# Changing a nanobody against a pyridoxamine 5'-phosphate oxidase domain protein

The target was a pyridoxamine 5'-phosphate oxidase N-terminal domain-containing protein.

Target sequence: MVKLTQEMKDLVGRAEVAKVLATINPDGTPNVGPKMSTHVLDDGSLAYAEVTAKHHYENVKRDPRVAIAVVDWAGRAGFRFIGEAEIHESGELYDLEASRLPPEWKPRAAVRVKVSEVHSLSGPQAGERIL

Starting nanobody, numbered sequentially along the chain: QVQLQESGGGLVQAGGSLRLSCAASEHLSSSTVLGWFRQAPGKEREFVAAIYWFSPEIYYADSVKGRFTISRDNAKRTQYLQMSSLKPEDTAVYYCAAFRLGTTITSGRSTAYWGQGTQVTVSS

Backbone model:
Amino acid sequence: MVKLTQEMKDLVGRAEVAKVLATINPDGTPNVGPKMSTHVLDDGSLAYAEVTAKHHYENVKRDPRVAIAVVDWAGRAGFRFIGEAEIHESGELYDLEASRLPPEWKPRAAVRVKVSEVHSLSGPQAGERIL
Amino acid sequence: QVQLQESGGGLVQAGGSLRLSCAASEHLSSSTVLGWFRQAPGKEREFVAAIYWFSPEIYYADSVKGRFTISRDNAKRTQYLQMSSLKPEDTAVYYCAAFRLGTTITSGRSTAYWGQGTQVTVSS
């Protein structure tokens, strides 16, 4: 498990920056789409809420390998986080993620992503693993 | 500051349909969630539906699933609530809302912007 830098945490924390999740479909093809509830959970983890709980949710239940891309085009900064997902359908992480959603939303699950690699998507190290 | 303007409310017979619109005064961040809430006289405001501004994720209250559809047109900064199979218990003031979700360790609550509301009345 890596230790996220402050620059990485700051970028993930910017509300205007898109967060895109990739998961593995049953046939091995990638499923890719925005997961805008994504935030930094701790020094080595990201978290997001599964509200509709469709393909990403089912994919992660079967195969926990995920990637999250965060790119700020205007600021010319970006990272790809590689890790494994943990699904929490109740308990402390679930309650945290539910509290971050609009009133009366009940997510299907909270998902923690334990980050194992970080790749740069910008600047002179673009495409390189940096953690 | 974001300002929201609802339109499309009115009187409709039970079983009928209405489409509500909500326009935002300025661009919305990608972590914004758009939603509809309603408040009947003497009751607390309750959640109806929500859609992420920059994601296909949608959420409905159980009482409206299958009857209401939320959508958005990002180019017009507008969200819509298509209401079908309306019942007298759907009678309420409908509020559109925009929520800016927290995205950092220290950001634990969403910030909400509300419209002024539009009346929907369903006659029996």
């Amino acid at each position: 498990m890596v230790k996220l830098t402050q620059e990485m945490k700051d970028l993930v924390g910017r509300a205007e920056v898109a967060k895109v999740l990739a998961t593995i479909n049953p046939d091995g093809t990638p499923n890719v789409g925005p997961k805008m509830s994504t935030h930094v959970l701790d020094d080595g983890s990201l978290a997001y809420a599964e509200v509709t709980a469709k393909h990403h949710y089912e994919n992660v239940k079967r195969d926990p390998r995920v990637a999250i891309a965060v790119v700020d085009w205007a600021g010319r900064a970006g990272f790809r986080f590689i890790g494994e997902a943990e699904i929490h359908e109740s308990g402390e992480l679930y309650d945290l993620e539910a509290s971050r959603l609009p009133p009366e939303w009940k997510p299907r699950a909270a998902v923690r992503v334990k980050v194992s690699e970080v790749h740069s998507l910008s600047g002179p190290q673009a495409g390189e693993r940096i953690l | 500051q974001v300002q929201l303007q609802e339109s499309g409310g009115g009187l409709v017979q039970a079983g009928g349909s209405l489409r509500l619109s909500c326009a935002a005064s300025e661009h919305l961040s990608s972590s914004t969630v758009l939603g509809w809430f309603r408040q009947a006289p003497g009751k607390e405001r309750e959640f109806v539906a929500a859609i992420y501004w920059f994601s296909p994720e949608i959420y409905y209250a159980d009482s409206v699933k299958g009857r209401f559809t939320i959508s958005r047109d990002n180019a017009k900064r507008t969200q819509y609530l298509q209401m079908s199979s309306l019942k007298p218990e759907d009678t309420a003031v409908y509020y559109c809302a925009a929520f800016r979700l927290g995205t950092t360790i220290t950001s634990g609550r969403s910030t909400a912007y509300w419209g002024q509301g539009t009346q929907v009345t369903v006659s029996s």

All structures and binding outcomes here were computed, not measured.

## Trial 1: Y to V at position 52

Predicted binding after changing Y to V at position 52, in CDR2, was weaker than for the starting design. The tyrosine had rested against the target's M36 and W105, whereas the variant could not be placed reliably. Valine was probably too short to reach these hydrophobic side chains, and Y52 stayed.

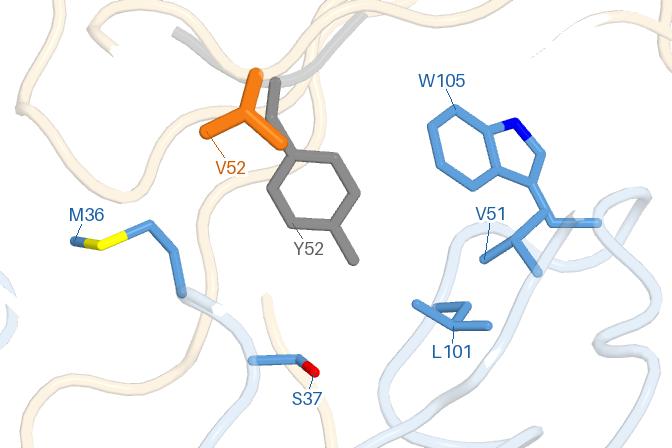
Y (gray) to V (orange) at position 52, with target M36, S37, V51, L101 and W105 (blue). The close-ups each come from a single predicted structure, whose polar contacts are dashed; the text follows the consensus of the predictions, so the two can differ.

## Trial 2: S to P at position 29

With S to P at position 29, in CDR1, the modelled binder held on about as tightly as the best design so far. Serine had grazed the target's A15 and E16, and proline settled against A15. That small nonpolar contact apparently added little, and the change was not kept.

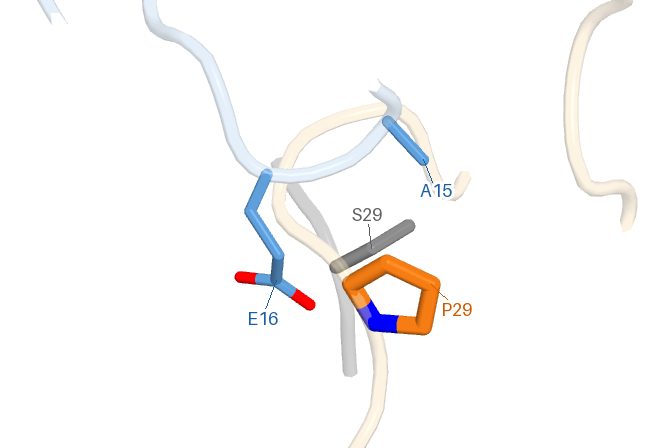
S to P at position 29, with target A15 and E16.

## Trial 3: F to P at position 99

The variant with F to P at position 99, in CDR3, was predicted to engage the target less strongly than the best design so far. The phenyl ring had covered the target's P102 and P103, and no dependable binding geometry emerged without it. Aromatic faces pair well with proline rings, so the change may have removed useful packing while also distorting the binder's backbone. F99 stayed.

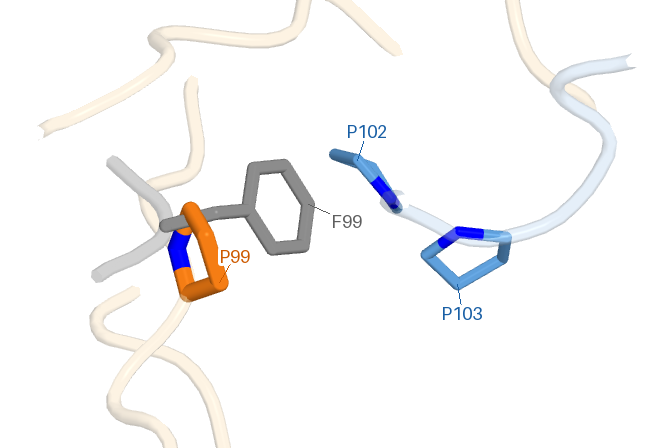
F to P at position 99, overlaid on the earlier pose, with target P102 and P103.

## Trial 4: Y to M at position 59, F to D at 99, L to T at 101

What Y to M at position 59, F to D at 99 and L to T at 101 did was reduce predicted binding, and none was kept. In CDR2, Y59 had touched the target's V51 and W105. In CDR3, F99 and L101 had both met target P102. The variant's placement was uncertain. Putting charged and polar groups against a nonpolar patch was a plausible cost, but no single change could be blamed.

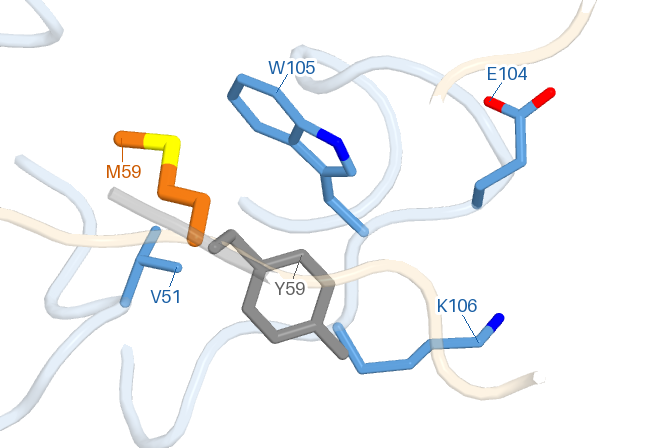
Y to M at position 59, with target V51, E104, W105 and K106.

## Trial 5: S to A at position 31, F to D at 54, T to S at 104

Computed binding after S to A at position 31, F to D at 54 and T to S at 104, one in each CDR, was about the same. A31 still touched target A15 but lost the backbone hydrogen bond to it. D54 gave up phenylalanine's contacts with target A18 and M36, and S104 no longer bonded to target R100.

The binder also shifted, bringing framework F37 against target W105 and framework R45 against target E104. Such gains may have offset the losses. The changes were set aside.

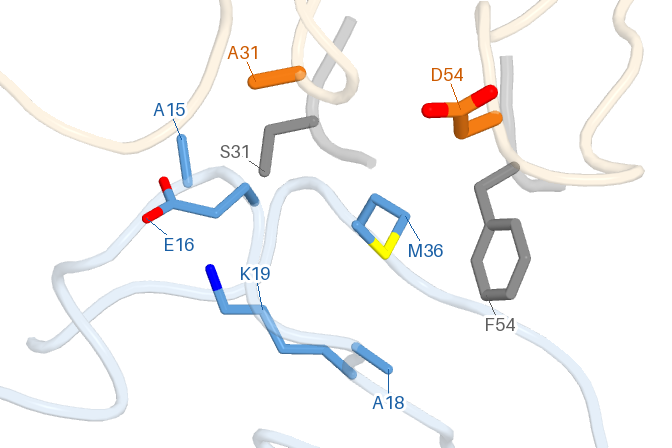
S to A at position 31 and F to D at 54, with target A15, E16, A18 and M36.

## Trial 6: S to P at position 110

After S to P at position 110, in CDR3, the binder was predicted to hold on more tightly than the best design so far. Serine had only skimmed the target's R100, L101 and P102, while proline nestled against all three. Its ring probably supplied nonpolar surface and steadied the loop. A few contacts elsewhere lapsed, including binder Y52 with target M36. The change was carried forward.

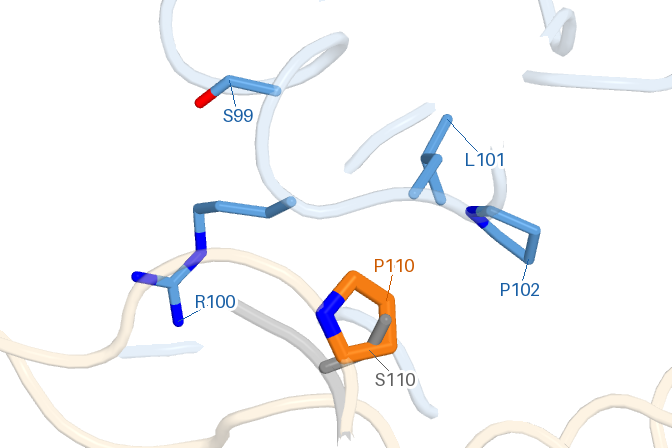
S to P at position 110, with target S99, R100, L101 and P102.

## Trial 7: Y to F at position 52, G to P at 102, I to V at 105

The variant with Y to F at position 52, G to P at 102 and I to V at 105 engaged the target more strongly in the predictions than the best design so far. F52, lacking the hydroxyl, stayed against target W105 and regained M36. In CDR3, the binder's new P102 kept glycine's backbone hydrogen bond to target R100 and added packing against it. V105 traded isoleucine's contact with target L41 for its own backbone bond to R100.

Either the less polar ring or a closer fit around the arginine could have helped. All three changes were carried forward.

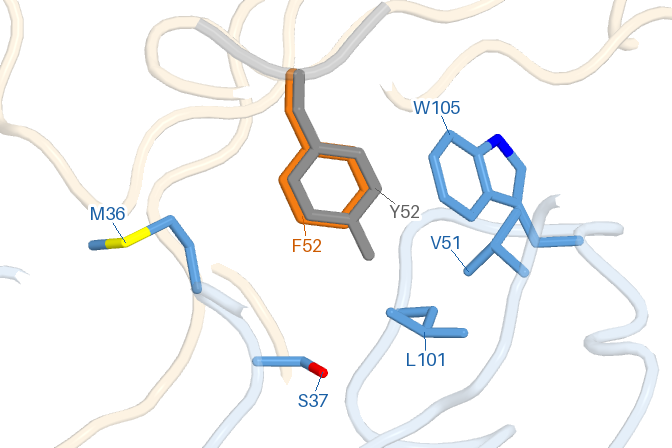
Y to F at position 52, with target M36, S37, V51, L101 and W105.

## Trial 8: S to M at position 30, L to W at 101, R to K at 109

The effect of S to M at position 30, L to W at 101 and R to K at 109 was to reduce modelled binding. In CDR1, M30 exchanged serine's hydrogen bond to the target's A15 backbone for contact with A18. In CDR3, W101 still met target S37 and L101 and added a bond to the R100 backbone, while K109 merely brushed target S99, as arginine had. Binder P110 lost contact with target L101, perhaps through crowding, but the contacts offered no clear cause. The set was dropped.

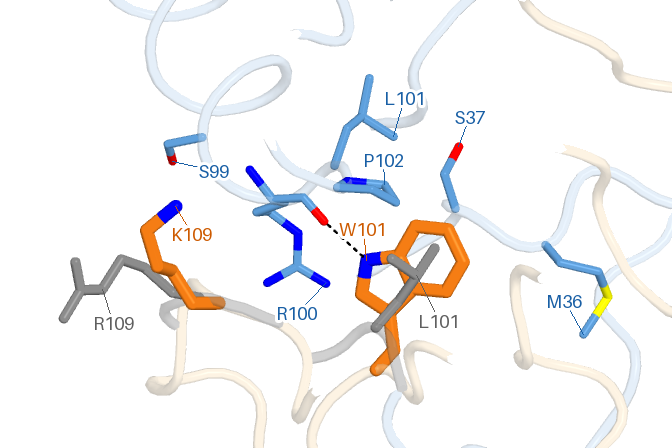
L to W at position 101 and R to K at 109, with target S37, S99, R100 and L101.

## Trial 9: S to A at position 55, A to P at 112

Predicted binding after S to A at position 55 and A to P at 112 was stronger, and both were carried forward. In CDR2, A55 lay against target P34 as serine had, and the binder's P56 joined it. Position 112, in CDR3, had no lasting target contact before or after. A methyl group may have suited the nonpolar P34, or P112 may have stiffened CDR3, but the trial did not separate these possibilities.

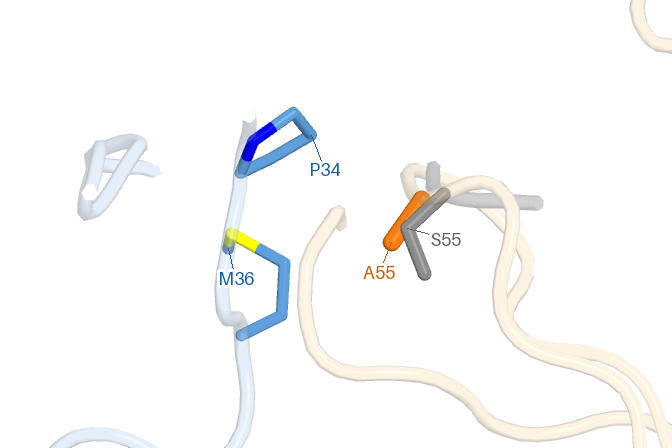
S to A at position 55, with target P34 and M36.

## Trial 10: S to E at position 29

After S to E at position 29, the binder was expected to hold on about as tightly as the best design so far. Glutamate made fuller contact than serine with the target's A15 and E16, but brought its negative charge close to that of E16. Repulsion may have cancelled the added packing, although the earlier proline result suggested that this position simply mattered little. S29 stayed.

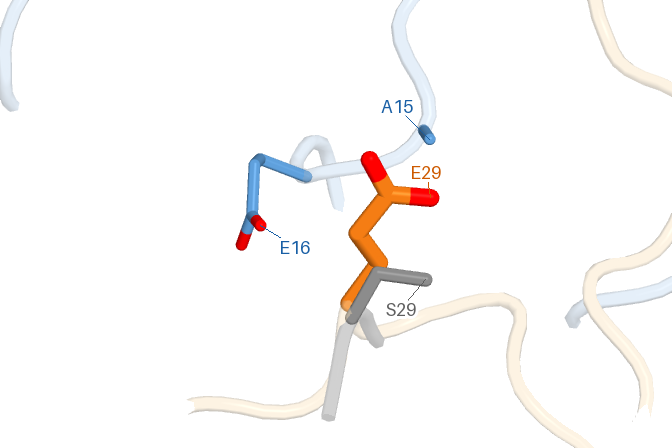
S to E at position 29, with target A15 and E16.

## Trial 11: F to Y at position 52, T to S at 106

The variant with F to Y at position 52 and T to S at 106 was computed to engage the target less strongly than the best design so far, and was dropped. Y52 still met target M36 and W105. In CDR3, S106 kept threonine's hydrogen bonds to target R100 and the V40 backbone, and added one to the L41 backbone. These contacts did not explain the decline. Burying tyrosine's hydroxyl or losing threonine's methyl might have contributed.

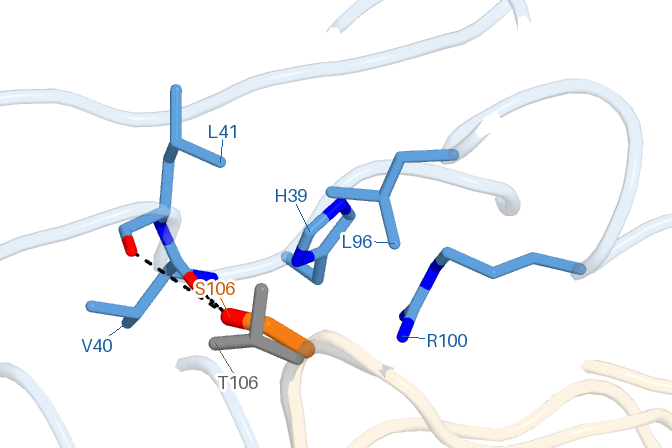
T to S at position 106, with target H39, V40, L41, L96 and R100.

## Trial 12: S to T at position 31, A to V at 50, T to I at 104

What S to T at position 31, A to V at 50 and T to I at 104 did was sharply reduce predicted binding. T31 stayed against target A15, and V50, in CDR2, against target W105. I104 swapped contact with target G13 for a backbone bond to R100.

Elsewhere, framework F47 parted from target W105, and binder H27 and T106 lost their hydrogen bonds to target E16 and V40, respectively. Each change added bulk, which may have pushed neighbours out of place. None was kept.

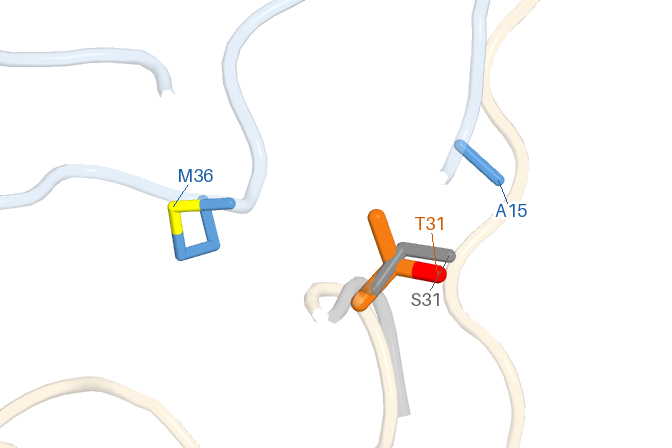
S to T at position 31, with target A15 and M36.

## Trial 13: V to T at position 33, I to V at 58

Modelled binding after V to T at position 33 and I to V at 58 was far weaker, and both were dropped. In CDR1, V33 had touched target P102 and W105, but threonine retained only W105. In CDR2, V58 formed a backbone bond to target T52, which isoleucine had scarcely reached. Binder T103 also lost its bond to target G13. A hydroxyl in the nonpolar space at position 33 was a plausible cause, though it was not tested alone.

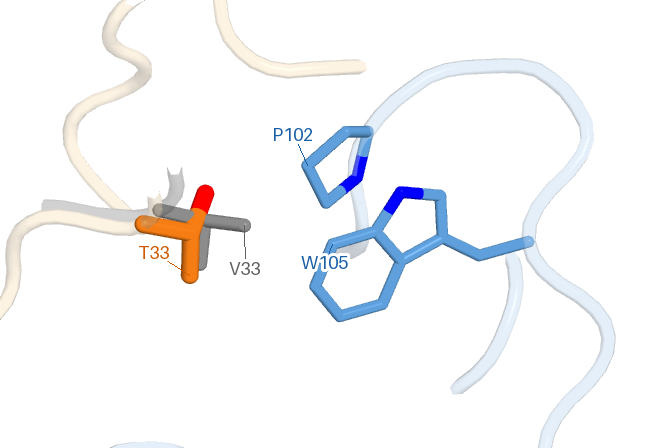
V to T at position 33, with target P102 and W105.

## Trial 14: T to S at position 104

After T to S at position 104, the modelled binder held on more loosely than the best design so far. Contact with target G13 gave way to a backbone bond to R100, while binder V105 and T106 lost their bonds to target R100 and V40, respectively. Threonine's methyl probably helped seat this stretch of CDR3, and T104 stayed. The same change had been part of a neutral set in trial 5, but T104 had not then rested on G13.

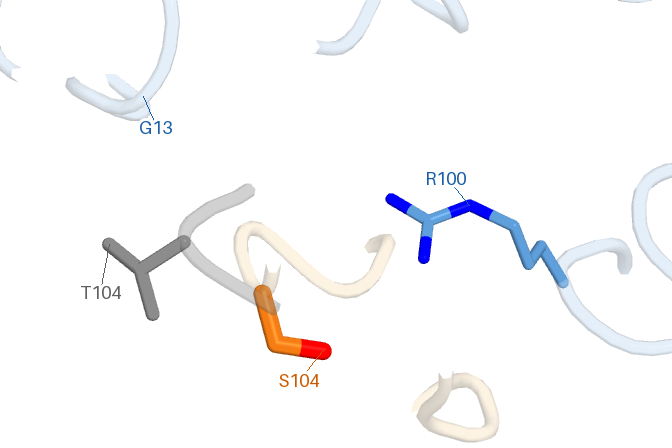
T to S at position 104, with target G13 and R100.

## Trial 15: T to I at position 103

The variant with T to I at position 103, in CDR3, was predicted to engage the target less strongly than the best design so far. Threonine had fitted against target G13 and A15 and hydrogen-bonded to the G13 backbone. Isoleucine, with no hydroxyl to offer, hardly reached G13, and the binder shifted. The lost bond had probably served as an anchor. The change was discarded.

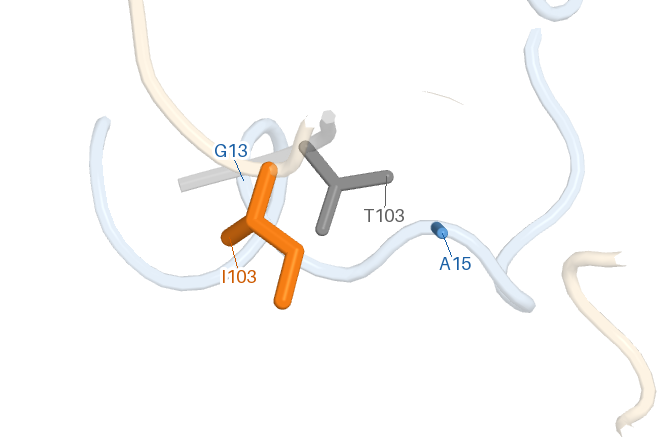
T to I at position 103, with target G13 and A15.

## Trial 16: T to R at position 103

The effect of T to R at position 103 was to reduce computed binding, so T103 stayed. Arginine lost the bond to target G13 and made only glancing contact with G13 and R100. Binder V105 and T106 lost their bonds to target R100 and V40. Together with the isoleucine result, this suggested that the site favored a side chain both short and able to donate a hydrogen bond.

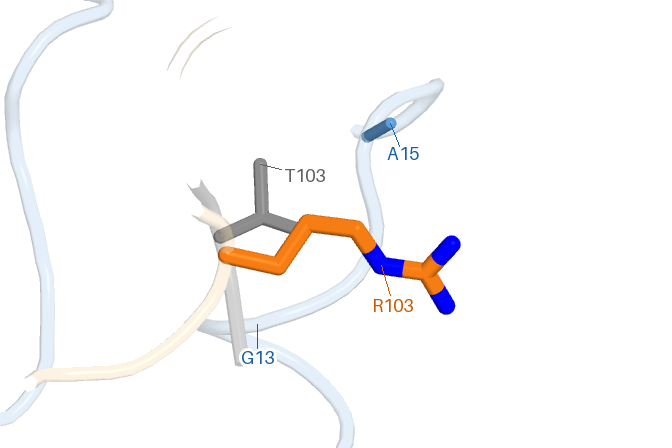
T to R at position 103, with target G13 and A15.

## The resulting design and the target's preferences

The best design overall came from trial 9 and was predicted to bind far more strongly than the start, with a confidently modelled interface. It carried Y to F at position 52, S to A at 55, G to P at 102, I to V at 105, S to P at 110 and A to P at 112.

Final sequence: QVQLQESGGGLVQAGGSLRLSCAASEHLSSSTVLGWFRQAPGKEREFVAAIFWFAPEIYYADSVKGRFTISRDNAKRTQYLQMSSLKPEDTAVYYCAAFRLPTTVTSGRPTPYWGQGTQVTVSS

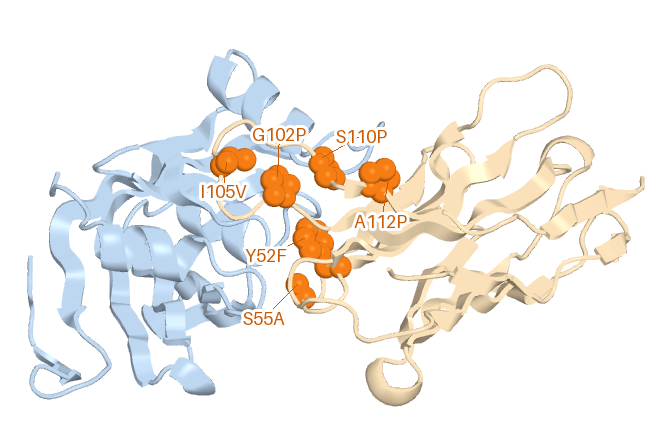
The whole final complex, with the target pale blue, the binder pale orange and the changed side chains as orange spheres.

The predictions favored nonpolar cover for the target's loop from P102 to W105, supplied by the binder's V33, F47, A50, F52, Y59 and F99. Single changes supported aromatic rings at positions 52 and 99. The case for keeping position 33 nonpolar and position 50 small rested on combined changes.

Around target R100, they favored backbone hydrogen bonds from binder positions 102, 105 and 106, along with proline at 110, the only gain traced to a single change. Beside target G13, they favored threonine at both 103 and 104. Position 29 accepted proline or glutamate without benefit.

On these predictions, the changes to avoid were removing the rings at 52 or 99, enlarging position 103 and trimming position 104. A new hydrogen bond was no guarantee of stronger predicted binding, especially when neighbouring residues lost theirs.